Student: The target is a surface-adhesin E family protein from an unclassified Sphingopyxis: MNIIGALSASILLAAAGTASEGWRFVDTGSSNDGIVSAYYVDSYSVVRNGDTVRFRTTTIFNRTTADRDWDRSITTREGSCAAKASAILTNDYYNHGKLLEHNTDPGEVRTHSEGSMMHGAMSMVCGDEAYAGPVVADPVASANAEFAKLGG

The starting nanobody, numbered sequentially, is: QVQLQESGGGLVQPGGSLRLSCAASGRIFSRSIMSWFRQAPGKEREFVAVARGGDGYTFYADSVQGRFTVSRDDAKNTVYLQMNSLKPEDTAVYYCAIIEWYDGDDYTEYWGQGTQVTVSA

Predicted complex (target, then binder):
């Protein structure tokens, strides 16, 4: 038996296990004024207890607007898998990588309509559907690639 | 549930002033957007002014720039519109709106019932 091969495999597995975030692409959105967005869930953040799920998301926009001073948010949500409903527990707002605000005030529970980004995200984190793609190391770079496809 | 209540509308002569208020019941996120819109008879609703959460940025429609001032008191969840040098074309129902962006495509719009502003000689 090859003992050296077993040690080499263990070292490779340990190195691969250092990632702290598991961002998975969910969907993009667009509006008539050229604003586009990309939405991701962190598959490594998912905690489920019965029907309750807690998970992180990130939304990335191609630019700010007069009424929105941020181009990325990172949230923690908690919700019901059966109801496809969730609330924000925390929300961090960024512009060009600079943190503008860490918000810990919980939002109201909202039920997510079929076809929405949120419903898709919950279907994935609840295990009702497979994730749309692999873990992305850099969701901002991934979002910018999506924006280039949409002409944003 | 957030509910909005406008006040301060009325009848005023050209060149006069009015101050509108809009109070929100319930919790509003710090980066919510507090705005004023108006709708004249037979016209589509149009943007008037916005007070952005966070840094306090304000922005105005060209037609009211220099005459109207929007402000907010976050402790009272209230947005104000000071309207000076009023003109007959400012006659409209004025609506308060609060927009909260959450994440993804999840957002909420809250609208008041409106308050009538009439500017006539």
């Amino acid at each position: 038996m090859n003992i050296i091969g077993a040690l080499s495999a263990s070292i490779l597995l340990a190195a691969a296990g250092t990632a702290s975030e598991g961002w998975r692409f969910v969907d993009t959105g667009s509006s008539n004024d050229g604003i586009v967005s990309a939405y991701y869930v962190d598959s490594y953040s998912v905690v489920r207890n019965g029907d309750t799920v807690r998970f992180r998301t990130t939304t990335i926009f191609n630019r700010t607007t007069a009424d929105r001073d941020w181009d990325r948010s990172i949230t923690t949500r908690e919700g019901s898998c059966a109801a496809k409903a969730s609330a924000i527990l925390t929300n961090d707002y960024y512009n060009h990588g600079k943190l503008l605000e860490h918000n810990t005030d919980p939002g109201e529970v909202r039920t997510h309509s079929e076809g929405s980004m949120m419903h898709g995200a919950m279907s994935m984190v609840c295990g009702d559907e497979a994730y749309a793609g692999p873990v992305v190391a850099d969701p901002v770079a991934s979002a910018n690639a999506e924006f280039a496809k949409l002409g944003g | 549930q957030v509910q909005l209540q406008e006040s301060g509308g009325g009848l005023v002569q050209p060149g006069g002033s009015l101050r509108l208020s809009c109070a929100a019941s319930g919790r509003i996120f710090s980066r919510s957007i507090m705005s004023w819109f108006r709708q004249a008879p037979g016209k589509e609703r149009e943007f008037v002014a916005v007070a952005r959460g966070g840094d306090g940025y304000t922005f105005y429609a060209d037609s009211v720039q220099g005459r109207f001032t929007v402000s907010r008191d976050d402790a009272k969840n209230t947005v104000y519109l000071q309207m000076n040098s009023l003109k007959p074309e400012d006659t409209a129902v004025y609506y308060c709106a609060i927009i909260e962006w959450y994440d993804g495509d999840d957002y909420t719009e809250y609208w008041g019932q409106g308050t009538q502003v009439t500017v006539s000689a």

Tutor: All the structures and outcomes here are computed predictions for the binding interface, not measurements.

Student: The binder's I33, in CDR1, packs against the target's D67. Does the I33A mutant hold on as well as the starting design?

Tutor: Yes, and it is predicted to hold better, so it becomes the template for further changes. A33 still touches D67, and the binder's R31 gains a hydrogen bond to the backbone of target L100. A smaller side chain probably lets CDR1 settle closer beside the charged aspartate.

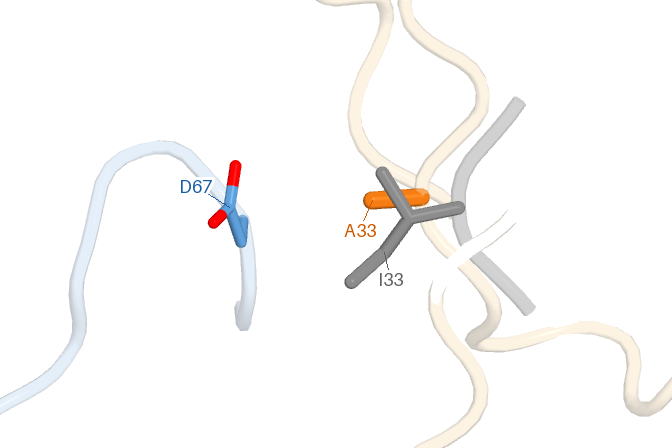
I33A beside target D67, with the old side chain gray, the new one orange and the target's residues blue. Dashes in these pictures mark polar contacts in a single prediction; only those that persist from model to model count as bonds in the text.

Student: The binder's E100, in CDR3, has no lasting contact with the target. Should E100D go into affinity maturation?

Tutor: It's optional; predicted binding seems unaffected, and the template keeps E100. The aspartate makes no lasting contact either, so shortening the side chain apparently matters little in this setting.

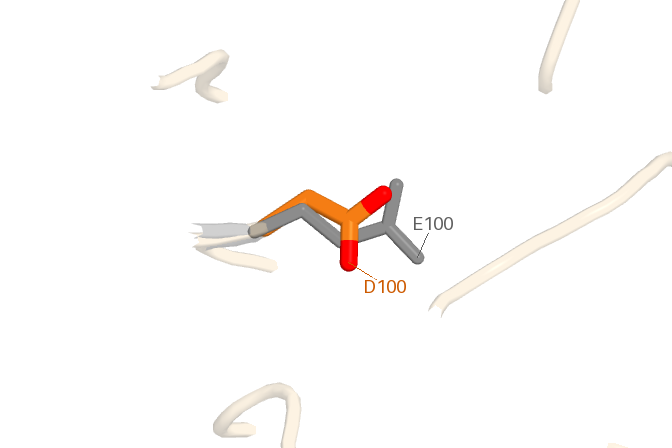
E100D, with no target residue near enough to draw.

Student: In CDR2, the binder's D55 hydrogen-bonds through its backbone to target D69, despite their like charges. I claim D55Y binds better than the template. Do you agree?

Tutor: I disagree; it is predicted to bind far worse, with no reliable docking. Removing a repulsion sounds helpful, but the aspartate may help shape this glycine-rich loop.

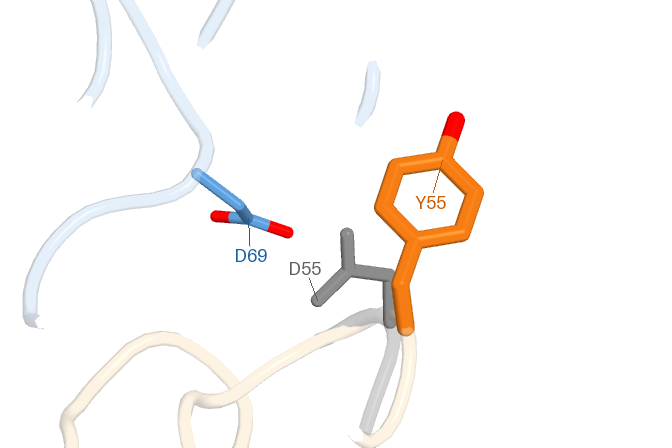
D55Y with target D69.

Student: The binder's D106, in CDR3, forms salt bridges with target R77 and R110. Does D106F give the target a stronger partner?

Tutor: No, a weaker one in the model. F106 finds no stable contact, and the binder's D103 stops packing on target T75. These arginines likely need a negative partner, which phenylalanine cannot supply.

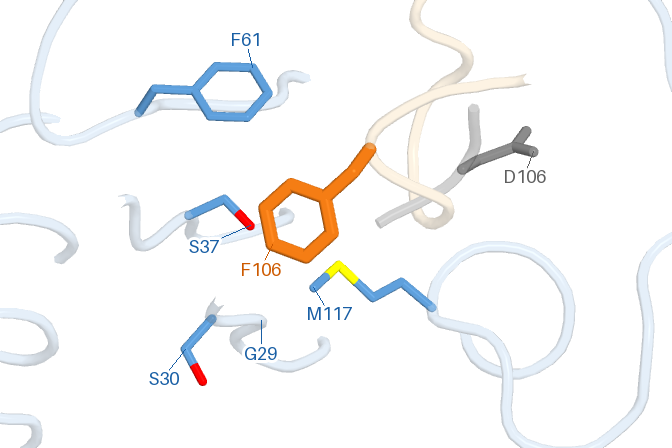
D106F, with the old binder laid onto the new pose, and target G29, S30, S37, F61 and M117.

Student: Nearby, the binder's D103 hydrogen-bonds to target Y39 and T57, packs on T75 and pairs with R77. Does D103T hold on as well as the template?

Tutor: No, it is expected to hold less well. Threonine only packs on Y39, and the binder's G104 and Y107 lose their backbone hydrogen bonds. A carboxylate seems to anchor the loop here, accepting bonds from hydroxyls while balancing the arginine's charge.

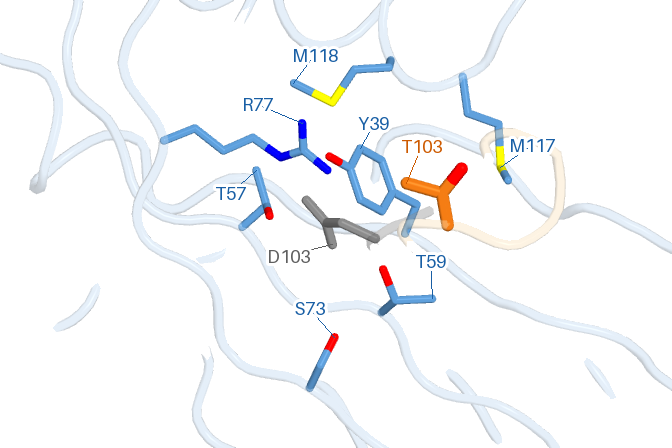
D103T among target Y39, T57, T59, S73, R77, M117 and M118.

Student: The binder's R52, in CDR2, lies along the target loop from A66 to D69 and hydrogen-bonds to the T65 backbone. Does R52Y belong in affinity maturation?

Tutor: No; it seems to undermine predicted binding severely, and no dependable pose emerges. A rigid ring may fit poorly where the flexible arginine can bend along the loop.

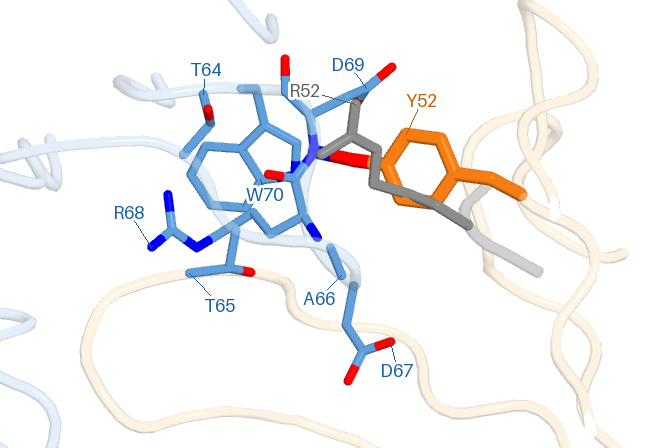
R52Y against the target loop from T64 to W70.

Student: In CDR3, the binder's Y107 makes a backbone hydrogen bond to target R110. My claim is that Y107D is the better binder. Agree or disagree?

Tutor: Disagree; the prediction is worse. Despite its complementary charge, D107 makes no lasting contact, and the binder's D103 and G104 lose hydrogen bonds to target Y39 and T59. The tyrosine may support the shape of CDR3.

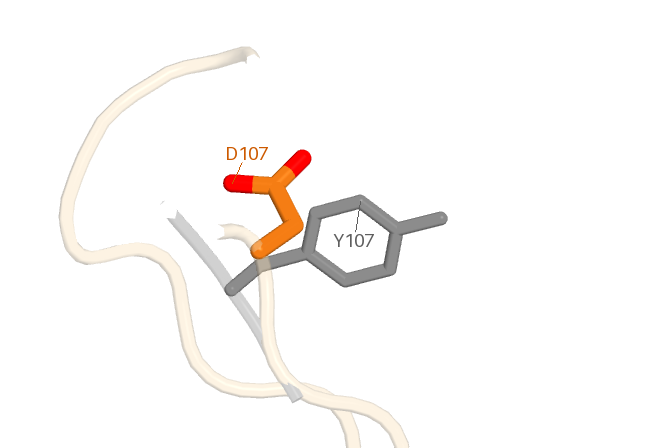
Y107D, with no target residue within drawing range.

Student: Back at the binder's D55, with its backbone bond to target D69, does D55I make a stronger partner?

Tutor: No, a far weaker one by prediction, with no trustworthy pose. Like tyrosine, isoleucine removes the repulsion to no benefit, and its branched side chain may suit the turn poorly.

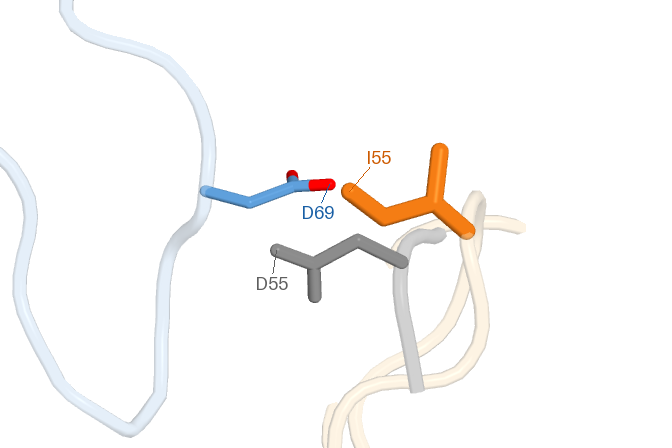
D55I with target D69.

Student: In the template, the binder's R27 in CDR1 rests against the target's D105. Does R27L hold on as well?

Tutor: Yes, about as well in the model, and R27 stays. Leucine has no persistent contact, which suggests the arginine's contact contributes little.

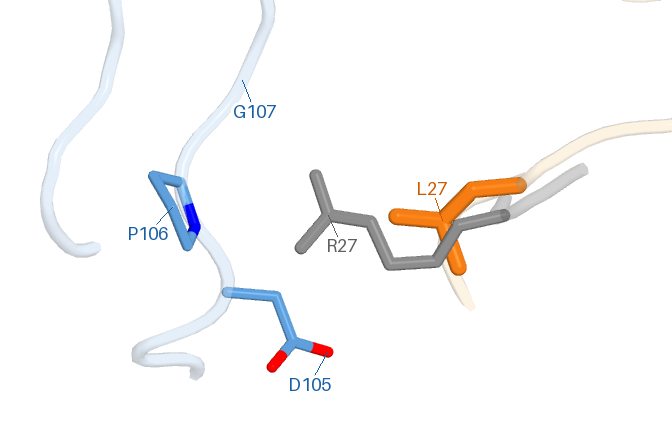
R27L near target D105, P106 and G107.

Student: Should R27Y, replacing that same contact with target D105, go into affinity maturation?

Tutor: No; it appears to damage predicted binding badly. Tyrosine only grazes target N103 and D105. Since leucine is tolerated, lost charge is an unlikely cause. The ring may disturb CDR1, but the contacts don't explain so large a drop.

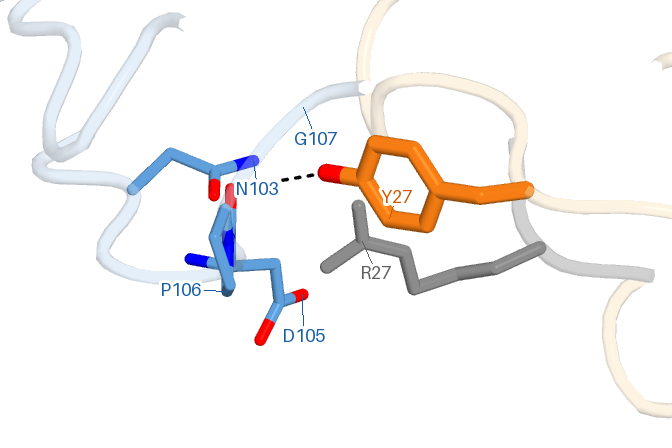
R27Y near target N103, D105, P106 and G107.

Student: D55S puts a small polar residue where the binder's backbone meets target D69. I claim it beats the template. Do you agree?

Tutor: No, it is computed to bind far worse. Serine hardly reaches D69, and the binder's F59 loses its packing on target A66. Aromatic, branched and small replacements all fare badly, so bulk alone isn't the explanation. Aspartate itself probably stabilizes this template's loop.

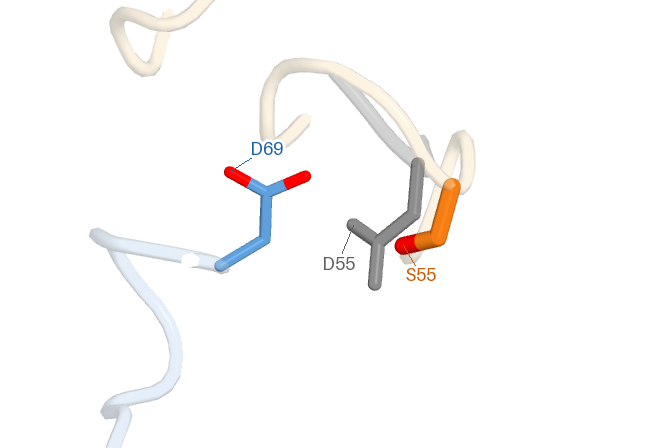
D55S with target D69.

Student: The binder's V50, in CDR2, packs on target A66. Is V50K a stronger partner?

Tutor: No, the model makes it weaker. K50 gains a salt bridge with target D67, but the binder's R31 loses its packing on target D69 and its bond to the L100 backbone. The long lysine may shift the binder, costing more than the new charge pair earns.

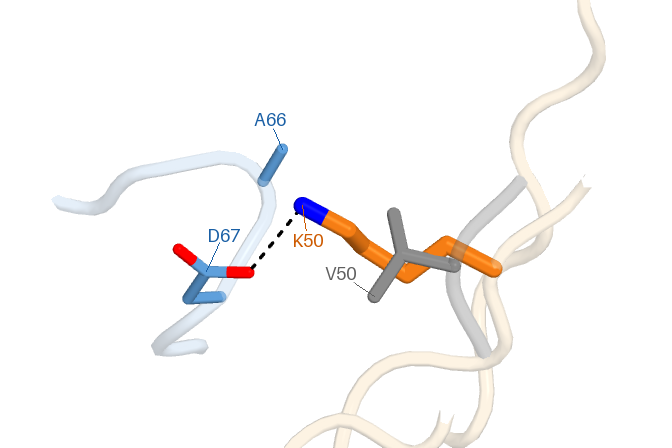
V50K beside target A66 and D67.

Student: Take the binder's R52 again, bonded to the target's T65 backbone and lying along A66 to D69. Does R52S hold on as well as the template?

Tutor: Yes, and better by prediction, so R52S joins I33A in the template. Serine hydrogen-bonds to the target's A66 backbone and packs on D67. The binder's G54 gains a backbone bond to target D69, and its Y57 bonds to the T65 and R68 backbones. The binder's D55 also no longer sits close to D69's charge. Removing bulk probably lets CDR2 close onto the loop.

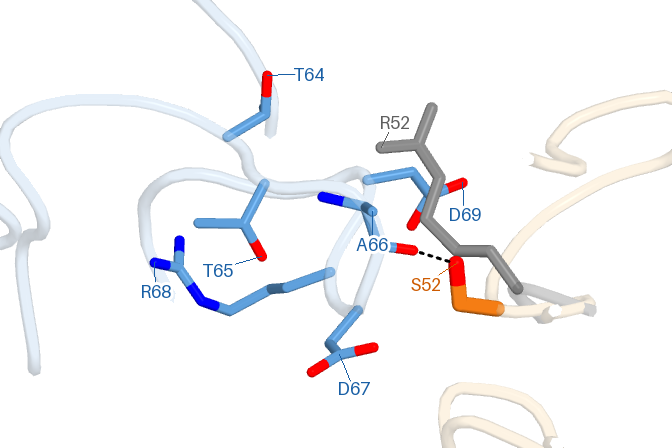
R52S against the target loop from T64 to D69.

Student: The binder's T108, in CDR3, hydrogen-bonds to target R110. Should T108K go into affinity maturation?

Tutor: No; predicted binding falls sharply. Lysine forms a salt bridge with the target's E108, but trades the R110 hydrogen bond for packing, and the binder's D103 loses contacts with target T59 and R77. A positive charge beside R110 may unsettle CDR3.

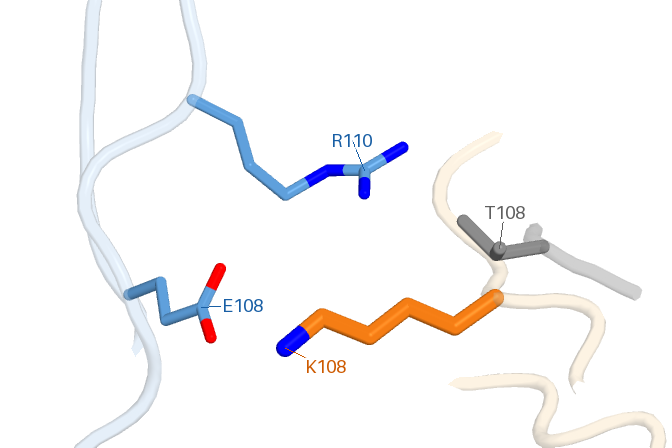
T108K with target E108 and R110.

Student: The binder's E100 still has no lasting target contact. I claim E100D improves on the template now that it carries S52. Agree or disagree?

Tutor: Disagree; this time it is predicted to bind far worse. D100 forms a salt bridge with target R110, while the binder's D106 loses its own, and D103 stops packing on target R77. The new aspartate seems to compete for R110. A change that is neutral on one template can be costly on another.

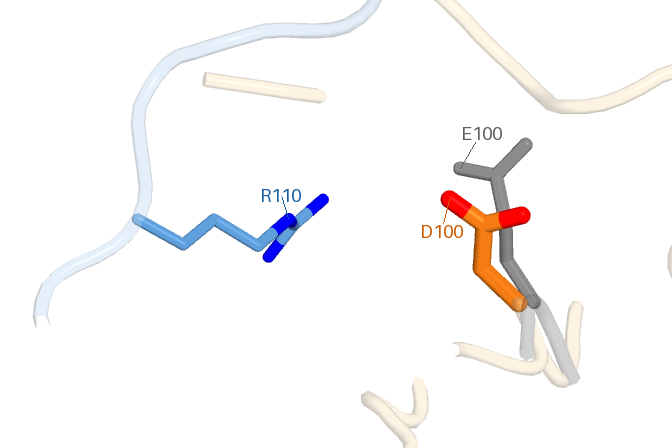
E100D with target R110.

Student: In CDR1, the binder's R31 forms salt bridges with target D69 and E101, packs on Y93 and L100, and bonds to the L100 backbone. Does R31A give a stronger partner?

Tutor: No, a much weaker one in the prediction, without a credible pose. Alanine offers neither charge nor reach, so it likely removes a main anchor.

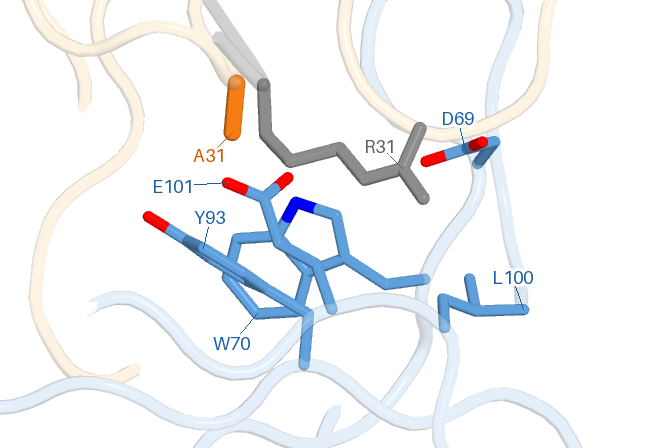
R31A laid onto the earlier design's pose, with target D69, W70, Y93, L100 and E101.

Student: In this template, the binder's Y107 only brushes target R110. Does Y107S hold on as well?

Tutor: No, its modelled hold is far weaker. S107 makes a backbone bond to R110, yet over in CDR2 the binder's S52 loses its contacts with target A66 and D67. As with Y107D, the losses spread, suggesting that the ring supports the binder's shape.

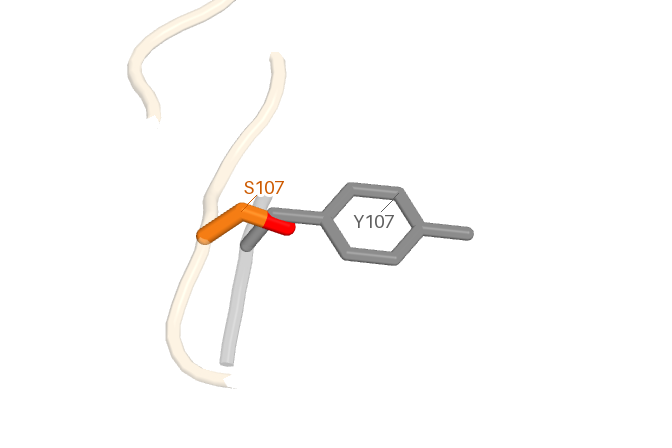
Y107S, with no target residue close enough to show.

Student: The binder's S52 bonds to the target's A66 backbone and packs on D67. Should S52L go into affinity maturation?

Tutor: No; it seems to weaken predicted binding greatly. Leucine packs on target D67 and D69, but the hydrogen bonds from the binder's G54 and Y57 vanish along with the serine's. Its bulk probably props the loops apart.

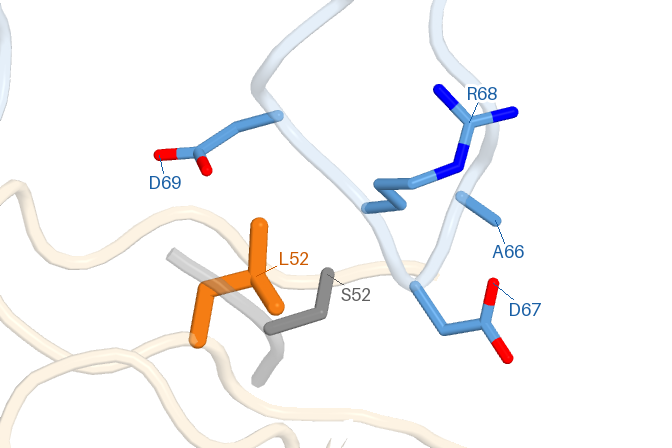
S52L against target A66, D67, R68 and D69.

Student: Which design comes out best overall?

Tutor: I33A+R52S, which has a confidently modelled interface and is predicted to bind far better than the start. Its sequence is: QVQLQESGGGLVQPGGSLRLSCAASGRIFSRSAMSWFRQAPGKEREFVAVASGGDGYTFYADSVQGRFTVSRDDAKNTVYLQMNSLKPEDTAVYYCAIIEWYDGDDYTEYWGQGTQVTVSA

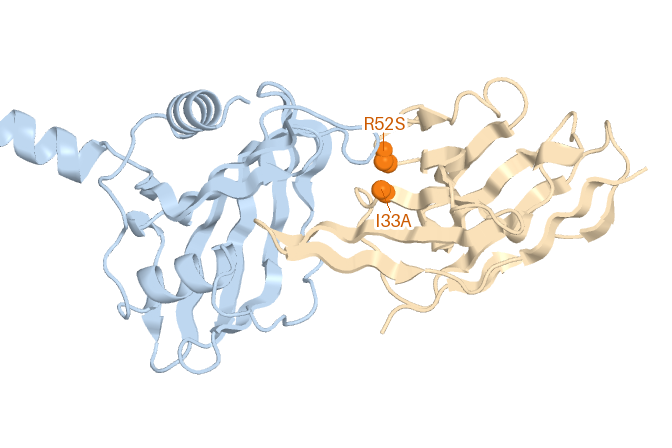
The whole final complex, with the target pale blue, the binder pale orange and the side chains changed by I33A+R52S as orange spheres.

Student: So what does this target want from a binder?

Tutor: The predictions favor three things. First comes a long, positive side chain at binder position 31, reaching target D69 and E101. Second is an acidic CDR3, with D103 among target Y39, T57, T59, T75 and R77, and with D106 and the hydrogen-bonding T108 at target R110. Third is a close fit to the target loop from T65 to D69, with small A33, small polar S52 and compact V50, and with G54 and Y57 supplying hydrogen bonds.

They also favor keeping the binder's D55, E100 and Y107, which seem to matter more than their direct contacts suggest. They count against bulk at 52, tyrosine at 27 and lysine at 50 or 108, and against adding a salt bridge at the expense of the contacts already in place.